Q: The target is a dTTP/UTP pyrophosphatase from a BD1-7 clade bacterium: MLNIVLASASPRRLALLKQLGIDASVNVVDIDETPLRSEAAQDYVLRLAAEKSLAGSQQVNASDWVIGADTCICIDDSIIGKPDDYPHAQAIWQRLSGGWHQVCTAVAMTHQQRTQTLINVNHVCFDTINEEQMRAYWETGEPADKAGGYAIQGLAAAWIQEIRGSYTGIMGLPLFETRQLLIAAGYKTQL

The starting design is a 64-residue minibinder: NNTRTAIAFKIGGNIYIFFIQEGDKYSMKIVVKDEDKEPESYERDITKEEMEEEIKEVEEELSQ

Backbone model:
């Protein structure tokens, strides 16, 4: 039986692992998440997932399997970060309003200093969002600390007209790719 | 289709090596993180055979 550690503070990622039948322990890591010069969004998320997994592996037993993940949102190759305040969130949502954007999540797993990483790329289409809706959403507190200022499984779900890709990848841990890593490690998943 | 996968290692306290596959294309990326400086990176295309050999060499180095 593999001992699985999640190197993430995200309650959503822990809950998603539990959907696969995995009771992971949590070991949160703190890494420098600054993008490299001219780094494309997919390269960025793949690198951060791997770095979190590797950093976590150094804090646990060598026999443990450590999962790291990272999610980013982008428009036209521009990475969309977390809003600092309402004007910043409004600017973000004005860019997302009435159009498509990408949600990229990478998942990495480290064992004995070797990390394997998979990436999951999704597309989300927002309805047109007016200023009254933006202010109401900010006042809920849900946008704080979220890339792109929203959560797909929260109140902003009402703004989402269409998704293409992995529901769990958009939530922050793509279970299809996570299962592939686990099977490659010799873990027998419930399904 | 699979778009991109990677195998990664950390060497010492500050060097990361990524072996990236995208379809039939393979590359190696080295990232050096220094507290005092901006991270440096180097990337080059390699063959599948070169990737397998380099991974083996890194794993051997880490076991020492």
């Amino acid at each position: 039986m593999l001992n699985i550690v999640l190197a993430s503070a995200s309650p959503r990622r822990l809950a998603l692992l539990k959907q696969l039948g995995i009771d992971a322990s949590v070991n949160v890591v703190d890494i420098d998440e600054t993008p490299l010069r001219s780094e494309a969004a997919q390269d960025y998320v793949l690198r951060l997932a791997a770095e979190k997994s590797l950093a976590g592996s150094q804090q646990v037993n060598a026999s443990d399997w450590v999962i790291g993940a990272d999610t980013c949102i982008c428009i036209d190759d521009s990475i969309i970060g977390k809003p600092d305040d309402y004007p910043h969130a409004q600017a973000i949502w004005q860019r997302l309003s009435g159009g498509w954007h990408q949600v990229c999540t990478a998942v990495a797993m480290t064992h004995q200093q070797r990390t394997q990483t998979l990436i999951n790329v999704n597309h989300v289409c927002f309805d047109t969002i007016n200023e009254e809706q933006m202010r109401a959403y900010w006042e809920t507190g849900e946008p704080a600390d979220k890339a792109g200022g929203y959560a797909i499984q929260g109140l902003a779900a009402a703004w989402i007209q269409e998704i293409r890709g992995s529901y769990t990848g958009i939530m922050g841990l793509p279970l299809f790719e996570t299962r592939q890593l686990l099977i490659a490690a010799g873990y027998k998943t419930q399904l | 289709n699979n778009t991109r996968t990677a195998i990664a290692f950390k060497i010492g306290g500050n060097i990361y090596i990524f072996f990236i596959q995208e379809g039939d294309k393979y590359s190696m990326k080295i990232v050096v993180k220094d507290e005092d400086k901006e991270p440096e990176s180097y990337e080059r295309d390699i063959t599948k055979e070169e990737m397998e050999e380099e991974i083996k060499e890194v794993e051997e180095e880490l076991s020492q």

Where do they meet?

A: The binder's first strand pairs with the target strand around T115 and T117. Its sheet also covers a target helix bearing D43, L46, R47, A50, E51, L54 and Q58, and reaches L36 in a target loop. All structures and effects here come from computational prediction, not measurement.

Q: What do A8V, F9M and P39E do to the binder?

A: Computed binding goes down sharply. Originally, A8 and F9 in the first strand meet target T115 and R114, and loop residue P39 rests on target L36. The variant has no reliable pose, so the cause is unclear.

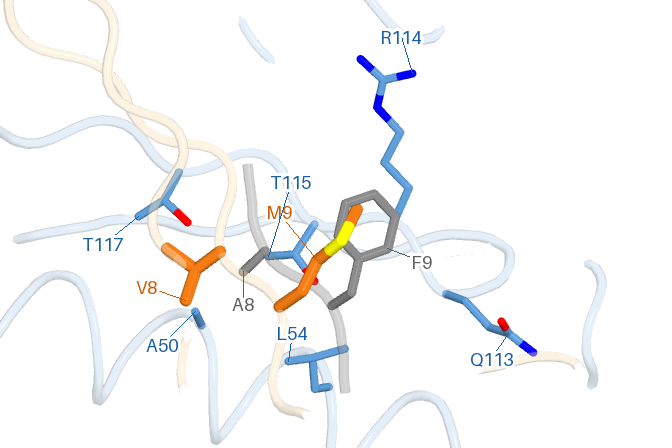
A8V and F9M near target R114 and T115, with old side chains gray, new ones orange and target residues blue. Here and below, any dashes link polar atoms that lie close in one sampled model; a bond that most other predictions lack is treated as absent in the text.

Q: And A8S with S41G?

A: The pair is predicted to be beneficial and becomes the baseline. S8 keeps the backbone hydrogen bond to target T115, while position 41, in the fourth strand, still only grazes target L36. Elsewhere, binder R4 gains a backbone bond to target I119 and binder I7 meets target Q116, suggesting better strand pairing.

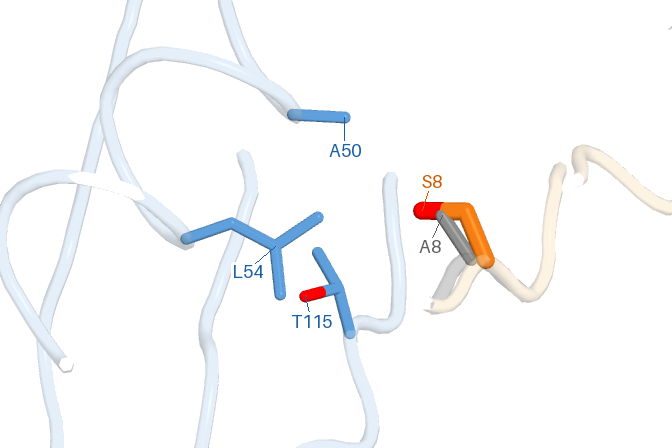
A8S with target A50, L54 and T115.

Q: What about S8K and L62I?

A: They are computed to be strongly unfavorable. In the baseline, S8 pairs with target T115 and helix residue L62 touches target Q113. No dependable pose emerges; lysine may be too long for position 8, though it is not tested alone.

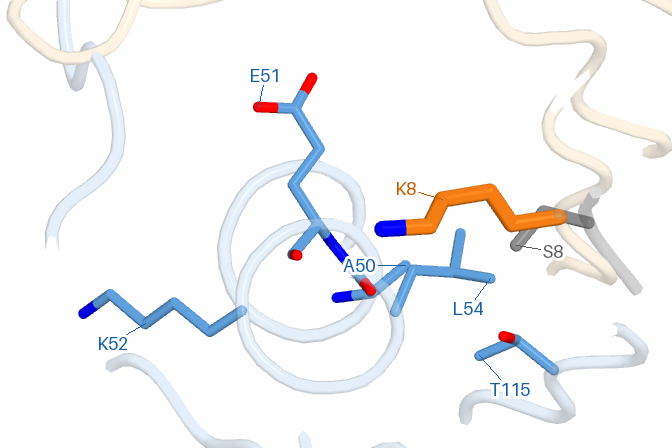
S8K laid onto the earlier design's pose, with target A50, L54 and T115.

Q: How do R4K and K10R fare?

A: Computed binding goes up, and both join the baseline. K4, in the opening loop, keeps the salt bridge to target D43 but loses target L46 and the backbone bond to I119. R10, in the first strand, still lies against target L54 and Q58, without the hydrogen bond to Q58. Both charges are preserved, but these contacts do not explain the gain.

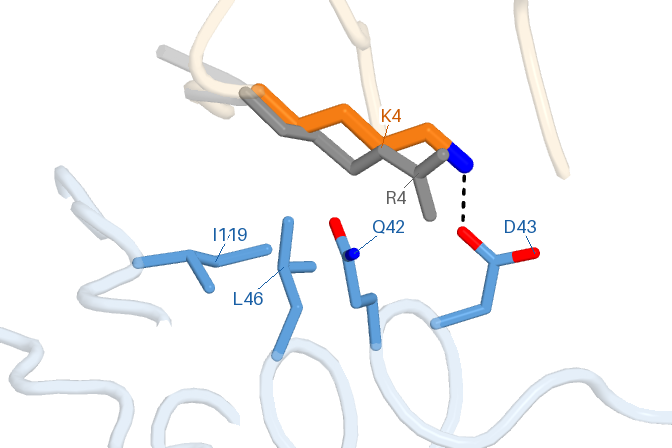
R4K with target D43, L46 and I119.

Q: What happens with F18H and E43R?

A: The predicted effect is neutral, so neither is kept. In the second strand, F18 covers target L46, R47 and A50; histidine retains R47 and hydrogen-bonds to target E51. Binder position 43, in the fourth strand, goes from no lasting contact to a salt bridge with target D43. These polar gains may offset lost packing.

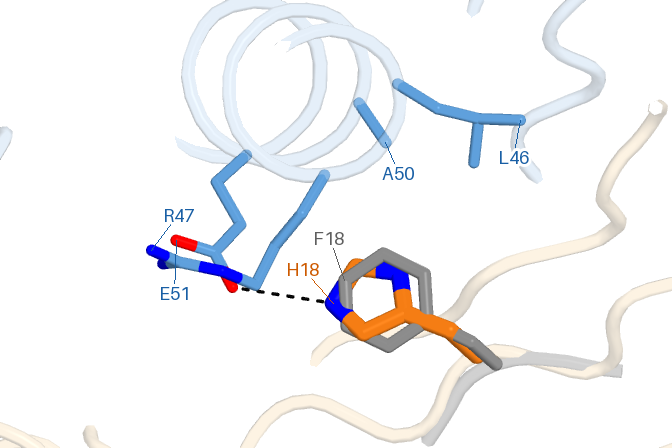
F18H with target L46, R47, A50 and E51.

Q: And A6Y with K29Y?

A: This variant is predicted to be deleterious. Y6, in the first strand, keeps target L46 and T117 and adds a hydrogen bond to D43. Y29, in the third, turns a glancing contact with target L36 into packing. However, binder V31, K33 and P39 each lose a packing contact, perhaps because the rings displace the sheet.

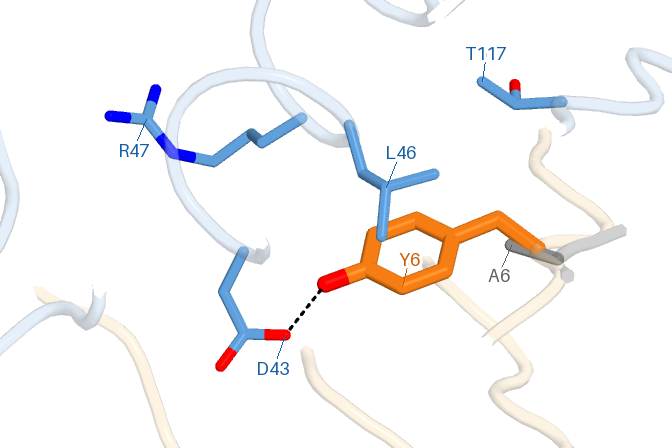
A6Y with target D43, L46 and T117.

Q: What do T5V and F18W give?

A: A large drop in computed binding. V5, in the first strand, still touches target L118, and W18 keeps phenylalanine's partners. Yet binder I7, Y16 and V31 lose target Q116, E51 and L36 respectively, while new contacts form near the binder's N-terminus. The larger ring may shift the fit.

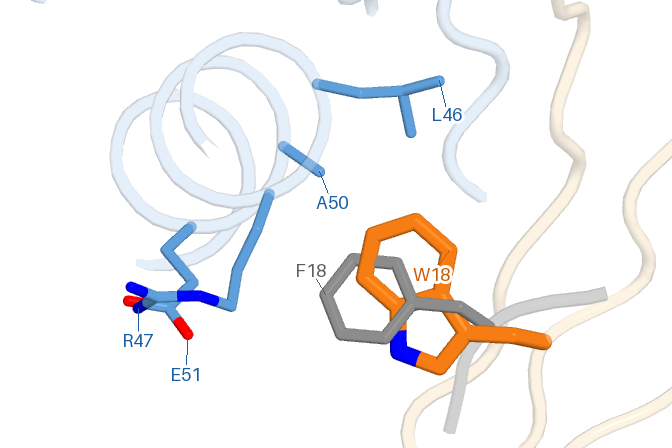
F18W with target L46, R47, A50 and E51.

Q: How about F18N and V31F?

A: Together they are computed to be highly unfavorable. N18 loses the target helix, and F31, in the third strand, loses valine's contacts with target L36 and R47. Binder A6 also leaves target L46. Asparagine is plausibly too small and polar to replace the ring, and phenylalanine too bulky to replace valine.

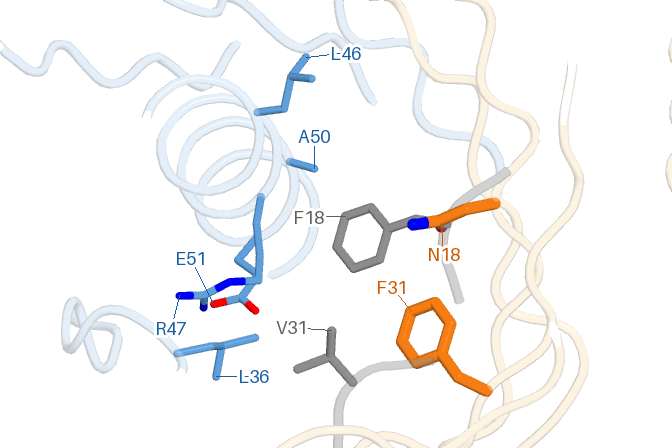
F18N and V31F with target L36, L46, R47 and A50.

Q: What about P39E with I55T?

A: Computed binding goes down steeply. Binder P39 sits against target T34 and L36, whereas glutamate makes no lasting contact. Helix position 55 only brushes target R114 either way. Losing a compact nonpolar contact may be the cost, although threonine could also weaken the binder's fold.

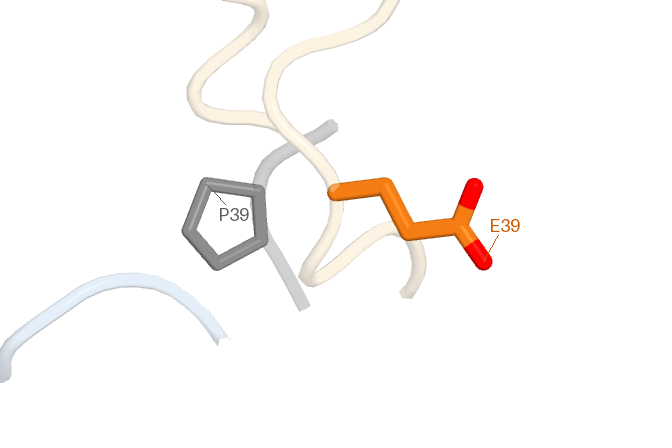
P39E, with the old binder laid onto the new pose and no target residue close enough to draw.

Q: And K29L with G41W?

A: They are predicted to be neutral and are not carried forward. Position 29 goes from skimming target L36, E39 and D43 to skimming R47. W41 now lies on target L36, but binder V31 loses both L36 and R47, so one nonpolar contact seems to replace another.

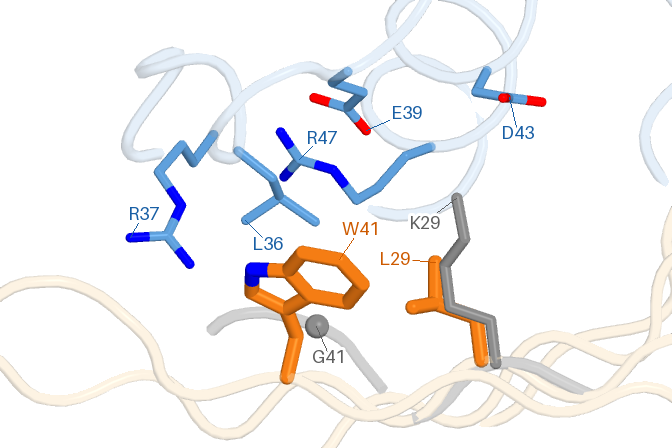
K29L and G41W with target L36, E39, D43 and R47.

Q: What do K4L and F18V do?

A: The prediction is strongly deleterious, with no trustworthy pose. Leucine cannot form K4's salt bridge to target D43, and valine has less reach toward the target helix than F18. Either loss could matter.

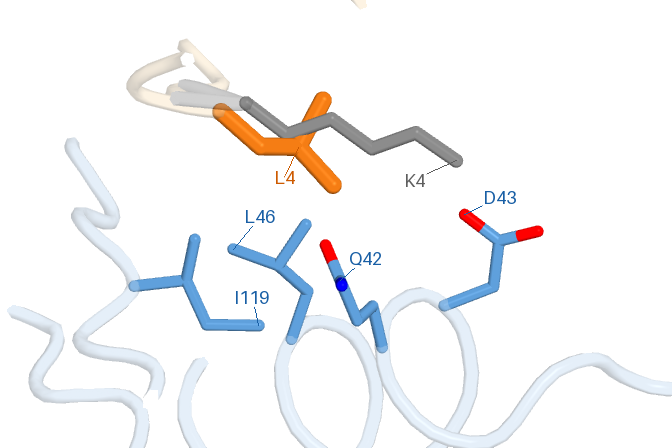
K4L with target D43, L46 and I119.

Q: How does K29R with K33L fare?

A: It is computed to be unfavorable. R29 gains a salt bridge to target E39 and a hydrogen bond to the backbone of target D43, but approaches the positive R47. In the binder loop, L33 gives up lysine's salt bridge to target E51 and hydrogen bond to the backbone of target D32. Those losses may outweigh the gains.

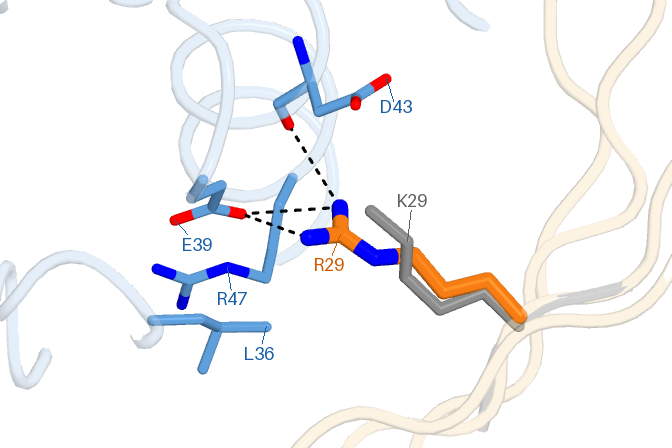
K29R with target E39, D43 and R47.

Q: What about F18W, K33N and P39Y?

A: Computed binding goes down a long way. W18 keeps target R47 and A50 but loses L46. N33 has just a hydrogen bond to target E51 in place of the salt bridge, and Y39 keeps target L36 but loses T34. Binder V31 also loses its packing, so the damage looks distributed.

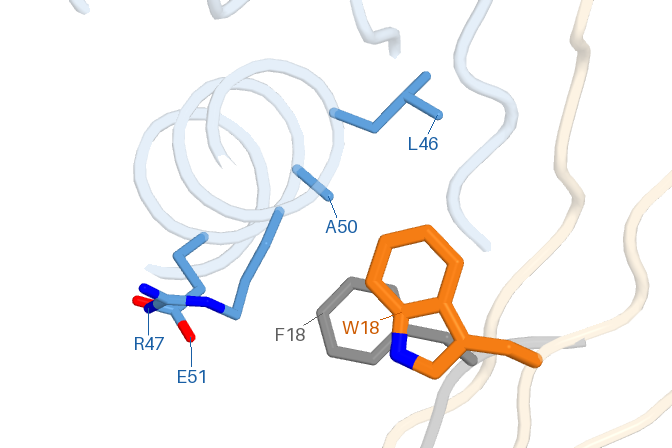
F18W with target L46, R47, A50 and E51.

Q: And G13P, F18H and K29L?

A: This combination is computed to be favorable and becomes the baseline. H18 again trades target L46 and A50 for E51, while binder I20 picks up L46. L29 settles on target L36, a nonpolar match, and binder R10 hydrogen-bonds to target Q58. Position 13 has no steady contact before or after, though proline may stiffen its loop. F18H and K29L each appear in a neutral variant too, so no single mutation earns the credit.

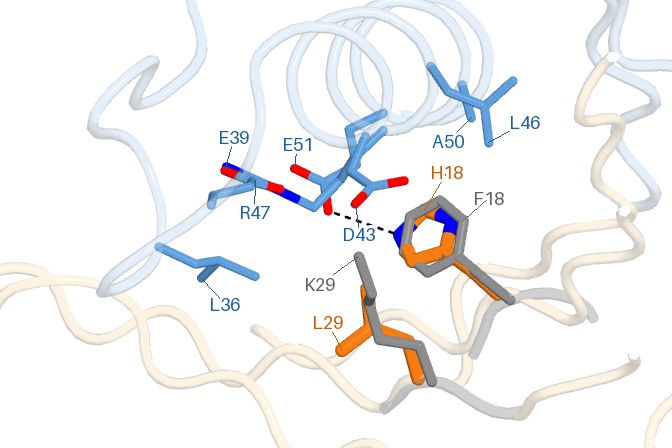
F18H and K29L with target L36, L46, R47 and E51.

Q: What happens with S8H and R10N?

A: They are predicted to be severely deleterious. H8 keeps the backbone bond to target T115 and adds contacts with A50, Q116 and T117. N10 keeps the hydrogen bond to target Q58 but no longer lies against it. Binder H18 loses target E51 and binder I20 loses target L46, suggesting that bulk at position 8 pries the sheet from the helix.

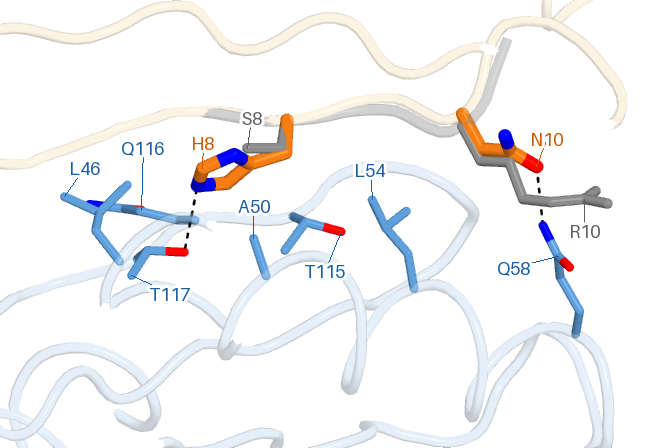
S8H and R10N with target A50, Q58, T115 and T117.

Q: Which design comes out best?

A: The one carrying R4K, A8S, K10R, G13P, F18H, K29L and S41G, whose predicted binding is far better than the start's, with a confidently modelled interface: NNTKTAISFRIGPNIYIHFIQEGDKYSMLIVVKDEDKEPEGYERDITKEEMEEEIKEVEEELSQ

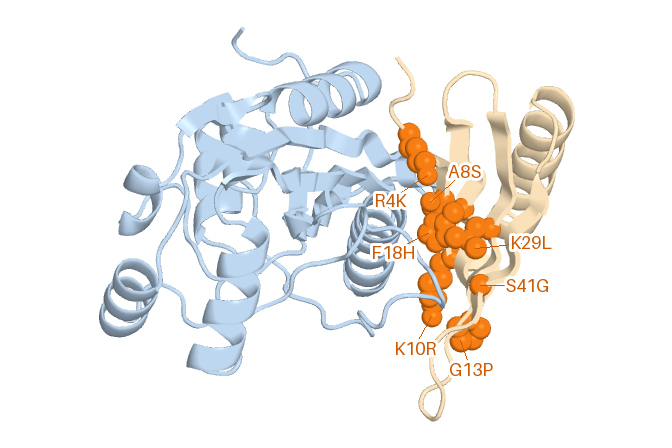
The final complex, target pale blue and binder pale orange, with side chains that differ from the start as orange spheres.

Q: What does this target want from a binder?

A: The predictions favor strand pairing with target T115 and T117 through small residues at binder positions 8 and 6, with binder I7 and F9 against target R114. They favor positive side chains at binder 4 and 33, facing target D43 and E51, and a long polar one at 10, by target Q58. Binder 18 suits a medium ring, phenylalanine or histidine, against the target helix, while compact nonpolar residues at 29, 31 and 39 cover target L36.

Since mutations always come in groups, the cautions are inferences: avoid bulk at binder 6, 8 and 31, tryptophan or small side chains at 18, and losing K33 or P39. Added contacts at one position often come with losses elsewhere on the sheet.